Target, a DUF1476 domain-containing protein from Rhodospirillales: MTAFDDREKAFEAKYRLDQEQEFKAKIRRDKLLGLWAAERMGISGDAAKTYALSVVNVEFDATDHDAGHKIARDFIASGVAVDEPAIRHQMAVLLEVAREQIVAEMGKS

Starting design, a 92-residue minibinder: SEYLREVERKVEEMRRVVRSDLSNNDKMRRLREIMREIVNIITRELRRQSPELLRRFKRVAGGALHEYLSQGPSLELFVGVAQRLLDFARAQ

The two are predicted to dock like this:
Amino acid sequence: MTAFDDREKAFEAKYRLDQEQEFKAKIRRDKLLGLWAAERMGISGDAAKTYALSVVNVEFDATDHDAGHKIARDFIASGVAVDEPAIRHQMAVLLEVAREQIVAEMGKS
Amino acid sequence: SEYLREVERKVEEMRRVVRSDLSNNDKMRRLREIMREIVNIITRELRRQSPELLRRFKRVAGGALHEYLSQGPSLELFVGVAQRLLDFARAQ
């Protein structure tokens, strides 16, 4: 095993989360995604924070818990062009950001 | 009222799941399912009473999840989110 291989395995272990931590990452991703969407709709300040919490609430929806679906509907209502691949890309990017933030918080004590 | 008793039973079911011998991953999956049921029951009732009350509930729910996010991992704290929602509904 080389030092590179050991570093790669440590990196993979660092980013392995249990289901509770994955859920927390999803909530954090939804908040970040809501802020991104608010900016696209021209919403700022406290209104953007309120919107982001509305995206987080999708996790509680009994029938459709997909944040991207909510954002697409809200873009239509706001007259913003819907680009589904761009929304999906942003969701993936922000999930990894959220996972990194959760992992960074785990190291404290 | 009848819907509050149903929510109370579901919060107690969450507590039983936490105490169970399920894996932590299965516990979390089951707790999320029960939470969605609780939110659906309260949402349906509060929407019937007042759209404004439903909006307040949604803000409380989002805030509770946000606060849970800022704390260390704990299934008991996640059940605490459900308890906060029940407490809000009881106060109405």
């Amino acid at each position: 095993m080389t030092a590179f291989d050991d570093r790669e395995k440590a990196f993979e272990a660092k980013y392995r989360l249990d289901q509770e931590q994955e859920f927390k990452a999803k909530i954090r991703r939804d908040k970040l995604l809501g802020l991104w969407a608010a900016e696209r709709m021209g919403i700022s300040g406290d209104a953007a924070k309120t919107y982001a919490l509305s995206v987080v609430n999708v996790e509680f929806d009994a029938t459709d818990h997909d944040a991207g679906h909510k954002i697409a509907r809200d873009f239509i209502a706001s007259g913003v062009a819907v680009d589904e691949p761009a929304i999906r890309h942003q969701m993936a990017v922000l999930l990894e950001v959220a996972r990194e933030q959760i992992v960074a918080e785990m190291g404290k004590s | 009222s009848e819907y509050l008793r149903e929510v109370e039973r579901k919060v107690e079911e969450m507590r039983r799941v936490v105490r169970s011998d399920l894996s932590n991953n299965d516990k979390m999956r089951r707790l999320r399912e029960i939470m969605r049921e609780i939110v659906n029951i309260i949402t349906r009732e509060l929407r019937r009473q007042s759209p404004e009350l439903l909006r307040r509930f949604k803000r409380v729910a989002g805030g509770a999840l946000h606060e849970y996010l800022s704390q260390g991992p704990s299934l008991e704290l996640f059940v605490g989110v459900a308890q906060r929602l029940l407490d809000f509904a009881r106060a109405q």

The site is mostly helical. Target residues F23, I27, L53, V56 and F60 offer a hydrophobic surface, alongside polar and charged residues such as Q19, E20, K24, R28, K31, N57 and E59. The binder meets it mainly through helices 2 and 3, with help from the next loop and helix 4. All structures and outcomes here are computed, and none has been confirmed by experiment.

## Variant 1: G62Y

Problem: Explain what G62Y, in helix 3 of the binder, does to binding.

Solution: It impairs predicted binding. G62 only grazes target L53 and N57, whereas the tyrosine lies against target L53 and V56. Further along the helix, binder H66 and L69 lose their packing with target K31 and R28, respectively, suggesting that the ring disturbs the helix's fit. The starting design stays.

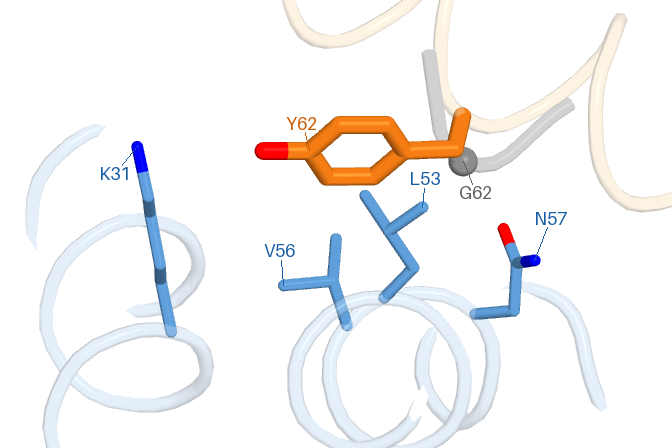
G62Y, with the old residue in gray, the new one in orange and target K31, L53, V56 and N57 in blue. Here and below, any dashes link polar atoms that lie close in one sampled model; only those that persist from model to model count as bonds in the text.

## Variant 2: M28N

Problem: How would M28N, in helix 2, change the binder's engagement with the target?

Solution: It weakens modelled engagement and is set aside. Methionine rests against target Q19, E20 and F23. The shorter, polar asparagine misses F23, and binder N25 loses its hydrogen bond to the backbone of target Q19. Leaving the aromatic ring less covered is a likely cost.

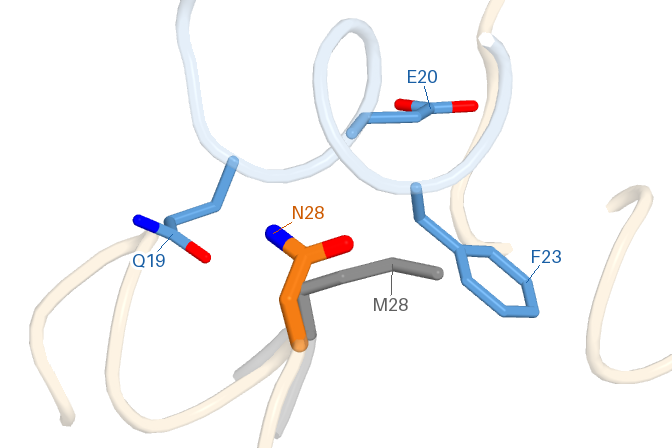
M28N beside target Q19, E20 and F23.

## Variant 3: A61L

Problem: True or false: A61L, in helix 3, makes the design a weaker binder.

Solution: False, it is predicted to become a far stronger binder, and A61L is carried forward. Alanine touches target F60, while leucine settles against target N57. Binder P73 gains contact with target E20, and binder G72 loses its backbone hydrogen bond to target K24. Leucine may fill the space better, though the contacts hardly explain so large a gain.

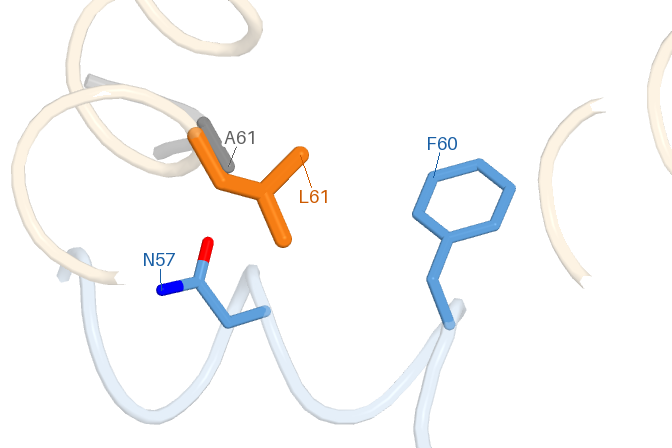
A61L beside target N57 and F60.

## Variant 4: L69S

Problem: Suppose L69S is introduced into helix 3. What happens to binding?

Solution: It is expected to improve, and L69S joins A61L in the best design so far. Leucine leans on target K24, I27 and R28. Serine still touches K24 and I27 but meets R28 through a backbone hydrogen bond. Binder G72 regains its bond to target K24, and binder R32 is no longer near the like charge of target K26, although the binder's P73 contact goes. A smaller side chain may let this end of the helix sit more comfortably.

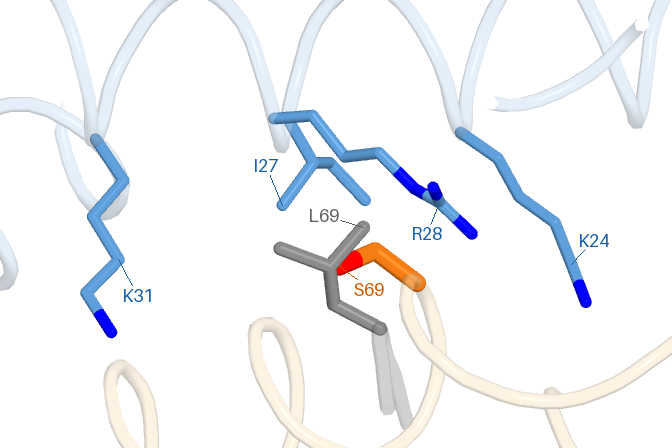
L69S beside target K24, I27, R28 and K31.

## Variant 5: L65V

Problem: Indicate whether L65V, in helix 3, raises, lowers or preserves binding.

Solution: It preserves predicted binding and is not adopted. Valine keeps leucine's contacts with target V56 and F60 and adds I27. Meanwhile, binder R32 and R36 lose their salt bridges to target E59, and binder Y68 leaves target F23. Gains and losses may cancel.

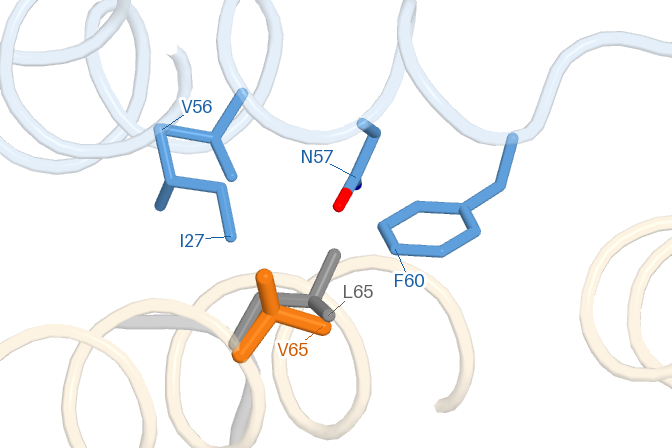
L65V beside target I27, V56, N57 and F60.

## Variant 6: R32K

Problem: Explain what R32K, in helix 2, does to binding.

Solution: It leaves computed binding about the same, so R32 stays. Lysine lies against target F23 as arginine does, but lacks the salt bridge to target E59. That bridge appears to contribute little.

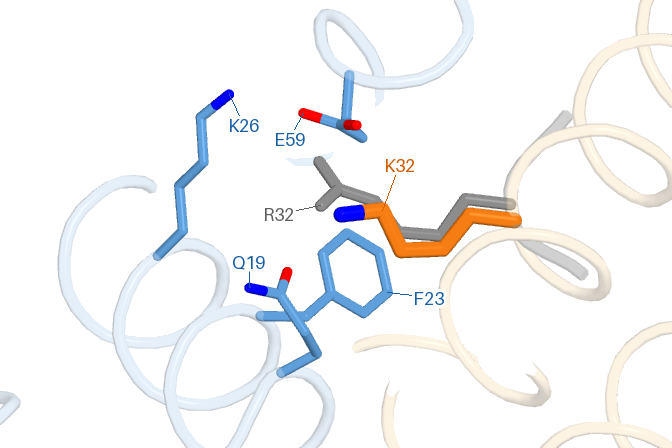
R32K beside target Q19, F23, K26 and E59.

## Variant 7: R32L

Problem: How would R32L change the binder's engagement with the target?

Solution: Modelled engagement is essentially unchanged, and R32 again stays. Leucine keeps the contact with target F23 but cannot pair with target E59. Among other shifts, binder R36 loses its links to target E59 by salt bridge and H65 by hydrogen bond, while binder R29 reaches target Q19. All the residues tried here touch F23, and positive charge seems optional.

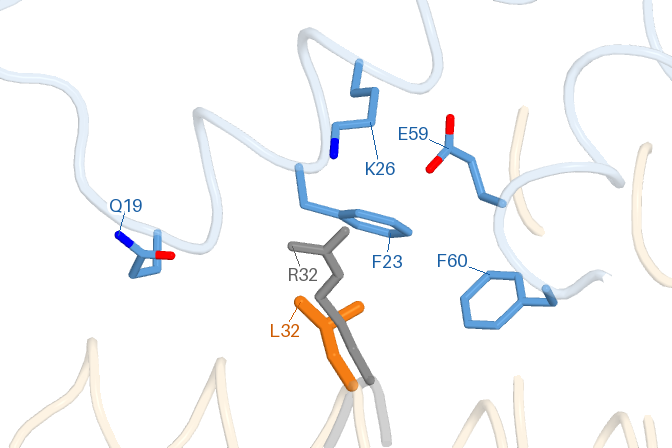
R32L beside target Q19, F23, K26, E59 and F60.

## Variant 8: G62Y with L61 and S69

Problem: True or false: G62Y makes the best design so far a weaker binder.

Solution: True, it becomes far weaker in the prediction, so glycine is kept. G62 now makes a backbone hydrogen bond to target N57, which tyrosine trades for contact with target L53 and V56. Hydrogen bonds from binder R36 to target H65 and from binder H66 to target K31 also disappear. Glycine probably permits a close approach that the ring obstructs.

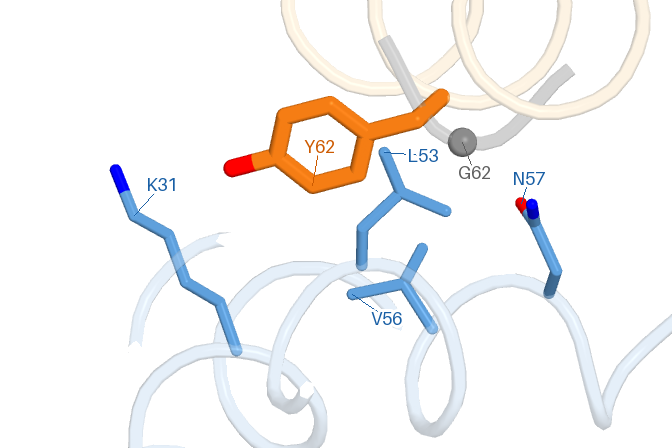
G62Y beside target K31, L53, V56 and N57.

## Variant 9: M35L

Problem: Suppose M35L is introduced into helix 2. What happens to binding?

Solution: Little change is predicted, and M35 remains. Both side chains rest on target F60, which seems to accept either hydrophobic shape. Small shifts elsewhere, including binder L61 reaching F60 and binder N40 leaving target A62, have no clear net effect.

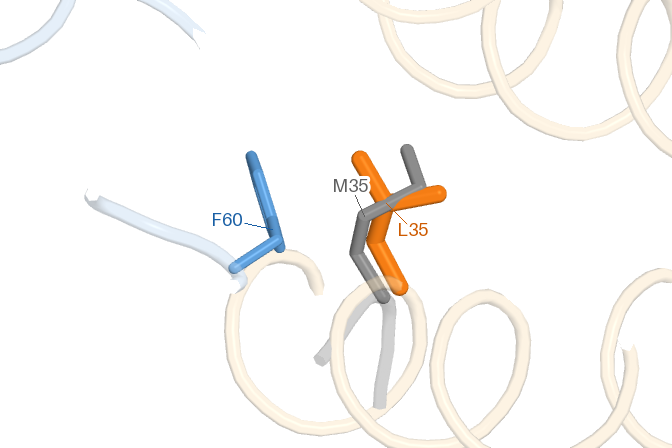
M35L beside target F60.

## Variant 10: F78Y

Problem: Indicate whether F78Y, in helix 4, raises, lowers or preserves binding.

Solution: It preserves computed binding and is not taken up. Phenylalanine touches target F23 and F60 in the best design so far, while tyrosine touches only F23. Binder L61 picks up contact with F60, which may compensate.

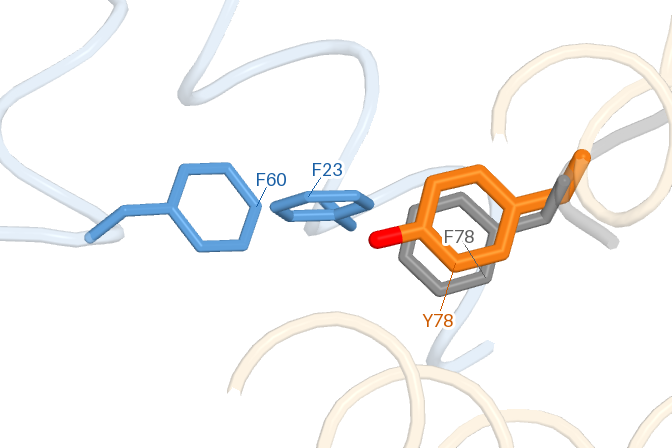
F78Y beside target F23 and F60.

## Variant 11: H66N

Problem: Explain what H66N, in helix 3, does to binding.

Solution: It leaves predicted binding much as it is, so H66 stays. Like histidine, asparagine touches target K31 and hydrogen-bonds to it. It also reaches target L53, while binder S69 loses contact with target K24. One polar side chain appears to stand in for the other.

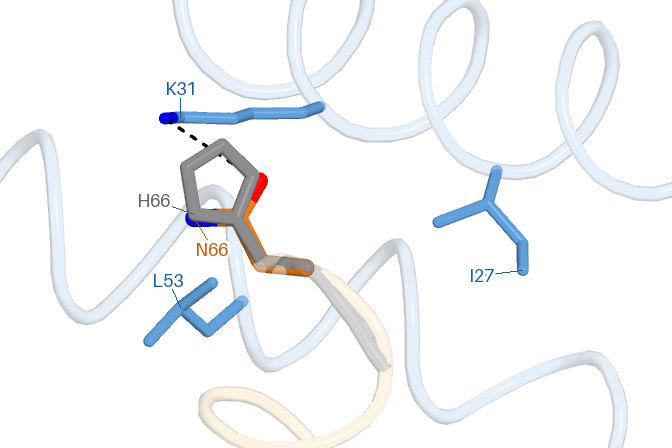
H66N beside target I27, K31 and L53.

## Variant 12: R36K

Problem: How would R36K, in helix 2, change the binder's engagement with the target?

Solution: Modelled engagement hardly moves, and R36 is retained. Arginine forms a salt bridge with target E59, hydrogen-bonds to that residue's backbone and to target H65, and lies against F60 and H65. Lysine keeps only the F60 contact, so this polar network seems less important than it looks.

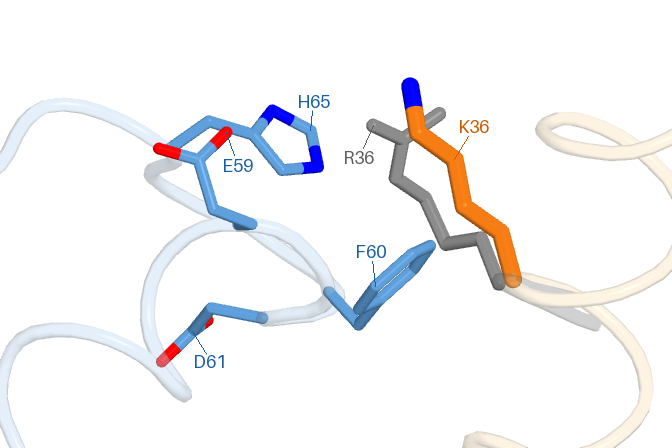
R36K beside target E59, F60, D61 and H65.

## Variant 13: M28F

Problem: True or false: M28F, in helix 2, makes the design a weaker binder.

Solution: False; its predicted binding barely shifts, and M28 stays. Phenylalanine covers target Q19, E20 and F23 just as methionine does, though binder R36 loses its salt bridge to target E59. Either large nonpolar side chain seems to serve.

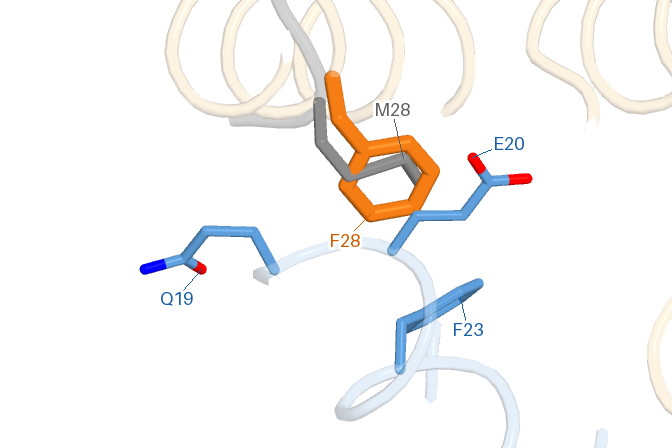
M28F beside target Q19, E20 and F23.

## Variant 14: M28Q

Problem: Suppose M28Q is introduced into the binder. What happens to binding?

Solution: It is expected to weaken, so the change is dropped. Glutamine keeps methionine's contacts with target Q19 and E20 but, like asparagine, loses F23. Since glutamine is close to methionine in length, this points to a need for nonpolar surface against the ring.

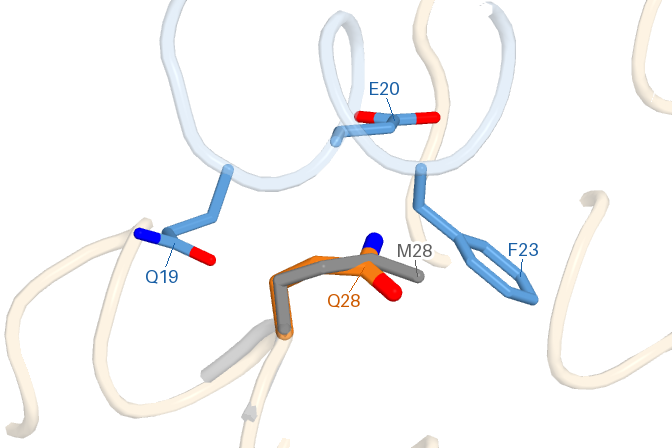
M28Q beside target Q19, E20 and F23.

## Variant 15: H66V

Problem: Indicate whether H66V, in helix 3, raises, lowers or preserves binding.

Solution: It raises predicted binding and is carried forward with A61L and L69S. Valine stays against target K31 without histidine's hydrogen bond, and binder N40 leaves target A62. A compact nonpolar group may suit the lysine's hydrocarbon stem, but no new contact accounts for the gain.

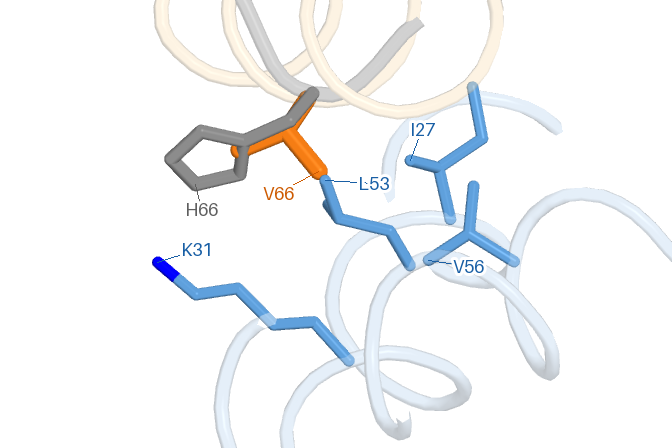
H66V beside target I27, K31, L53 and V56.

## Variant 16: S69I

Problem: Explain what S69I, in helix 3, does to binding.

Solution: It impairs computed binding, so serine stays. Isoleucine retains serine's contacts with target K24 and I27 and the backbone hydrogen bond to target R28, and adds packing against R28. Binder V66 reaches target L53, but binder L65 and Y68 both lose I27. As with leucine, bulk here seems to worsen the fit of the helix.

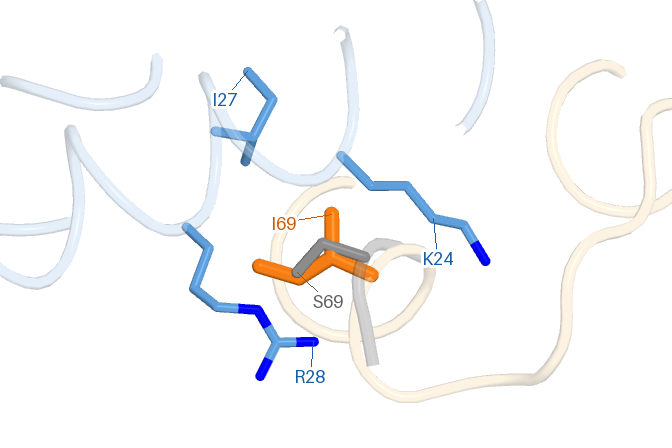
S69I beside target K24, I27 and R28.

## Variant 17: Y68R

Problem: How would Y68R, in helix 3, change the binder's engagement with the target?

Solution: It weakens predicted engagement and is not kept. Tyrosine hydrogen-bonds to target E20 and nestles among E20, F23, K24 and I27, whereas arginine finds no lasting contact. Binder N25 and S69 also lose their hydrogen bonds with target Q19 and R28, respectively. A flexible, charged chain apparently cannot replace the ring's broad surface.

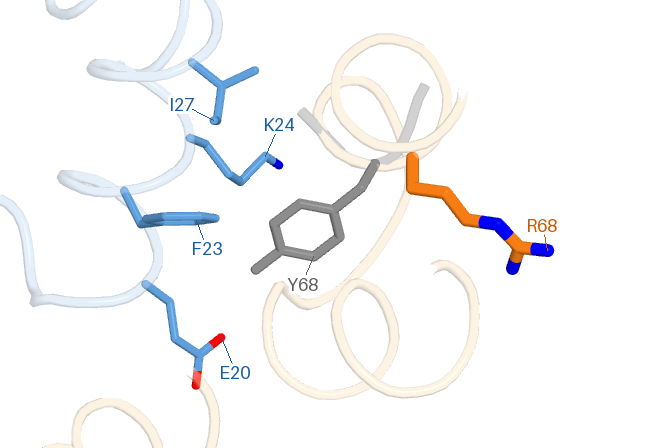
Y68R beside target E20, F23, K24 and I27.

## What this target wants

The best design overall carries A61L, H66V and L69S. It is predicted to bind far better than the start, with a confidently modelled interface.

Its sequence: SEYLREVERKVEEMRRVVRSDLSNNDKMRRLREIMREIVNIITRELRRQSPELLRRFKRVLGGALVEYSSQGPSLELFVGVAQRLLDFARAQ

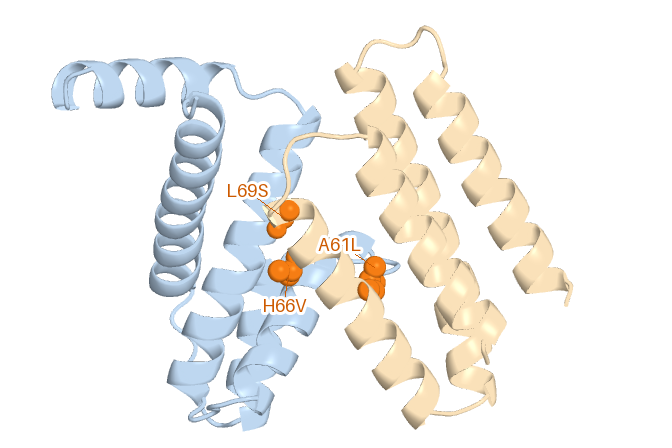
The whole final complex, with the target in pale blue, the binder in pale orange and the side chains from A61L, H66V and L69S as orange spheres.

The predictions favor a binder that covers the target's hydrophobic surface. On helix 2, that means methionine or phenylalanine at 28 against target F23, and methionine or leucine at 35 against target F60. Binder positions 32 and 36 touch the same rings, and their salt bridges appear dispensable. On helix 4, position 78 accepts phenylalanine or tyrosine.

On helix 3, they favor a mix of large and small residues: leucine at 61 and glycine at 62 beside target N57, leucine or valine at 65 over target V56 and F60, valine at 66 against target K31, tyrosine at 68 among target E20, F23, K24 and I27, and serine at 69 near target R28. They argue against polar amides at binder position 28, a large ring at 62, arginine at 68 and bulky aliphatic side chains at 69.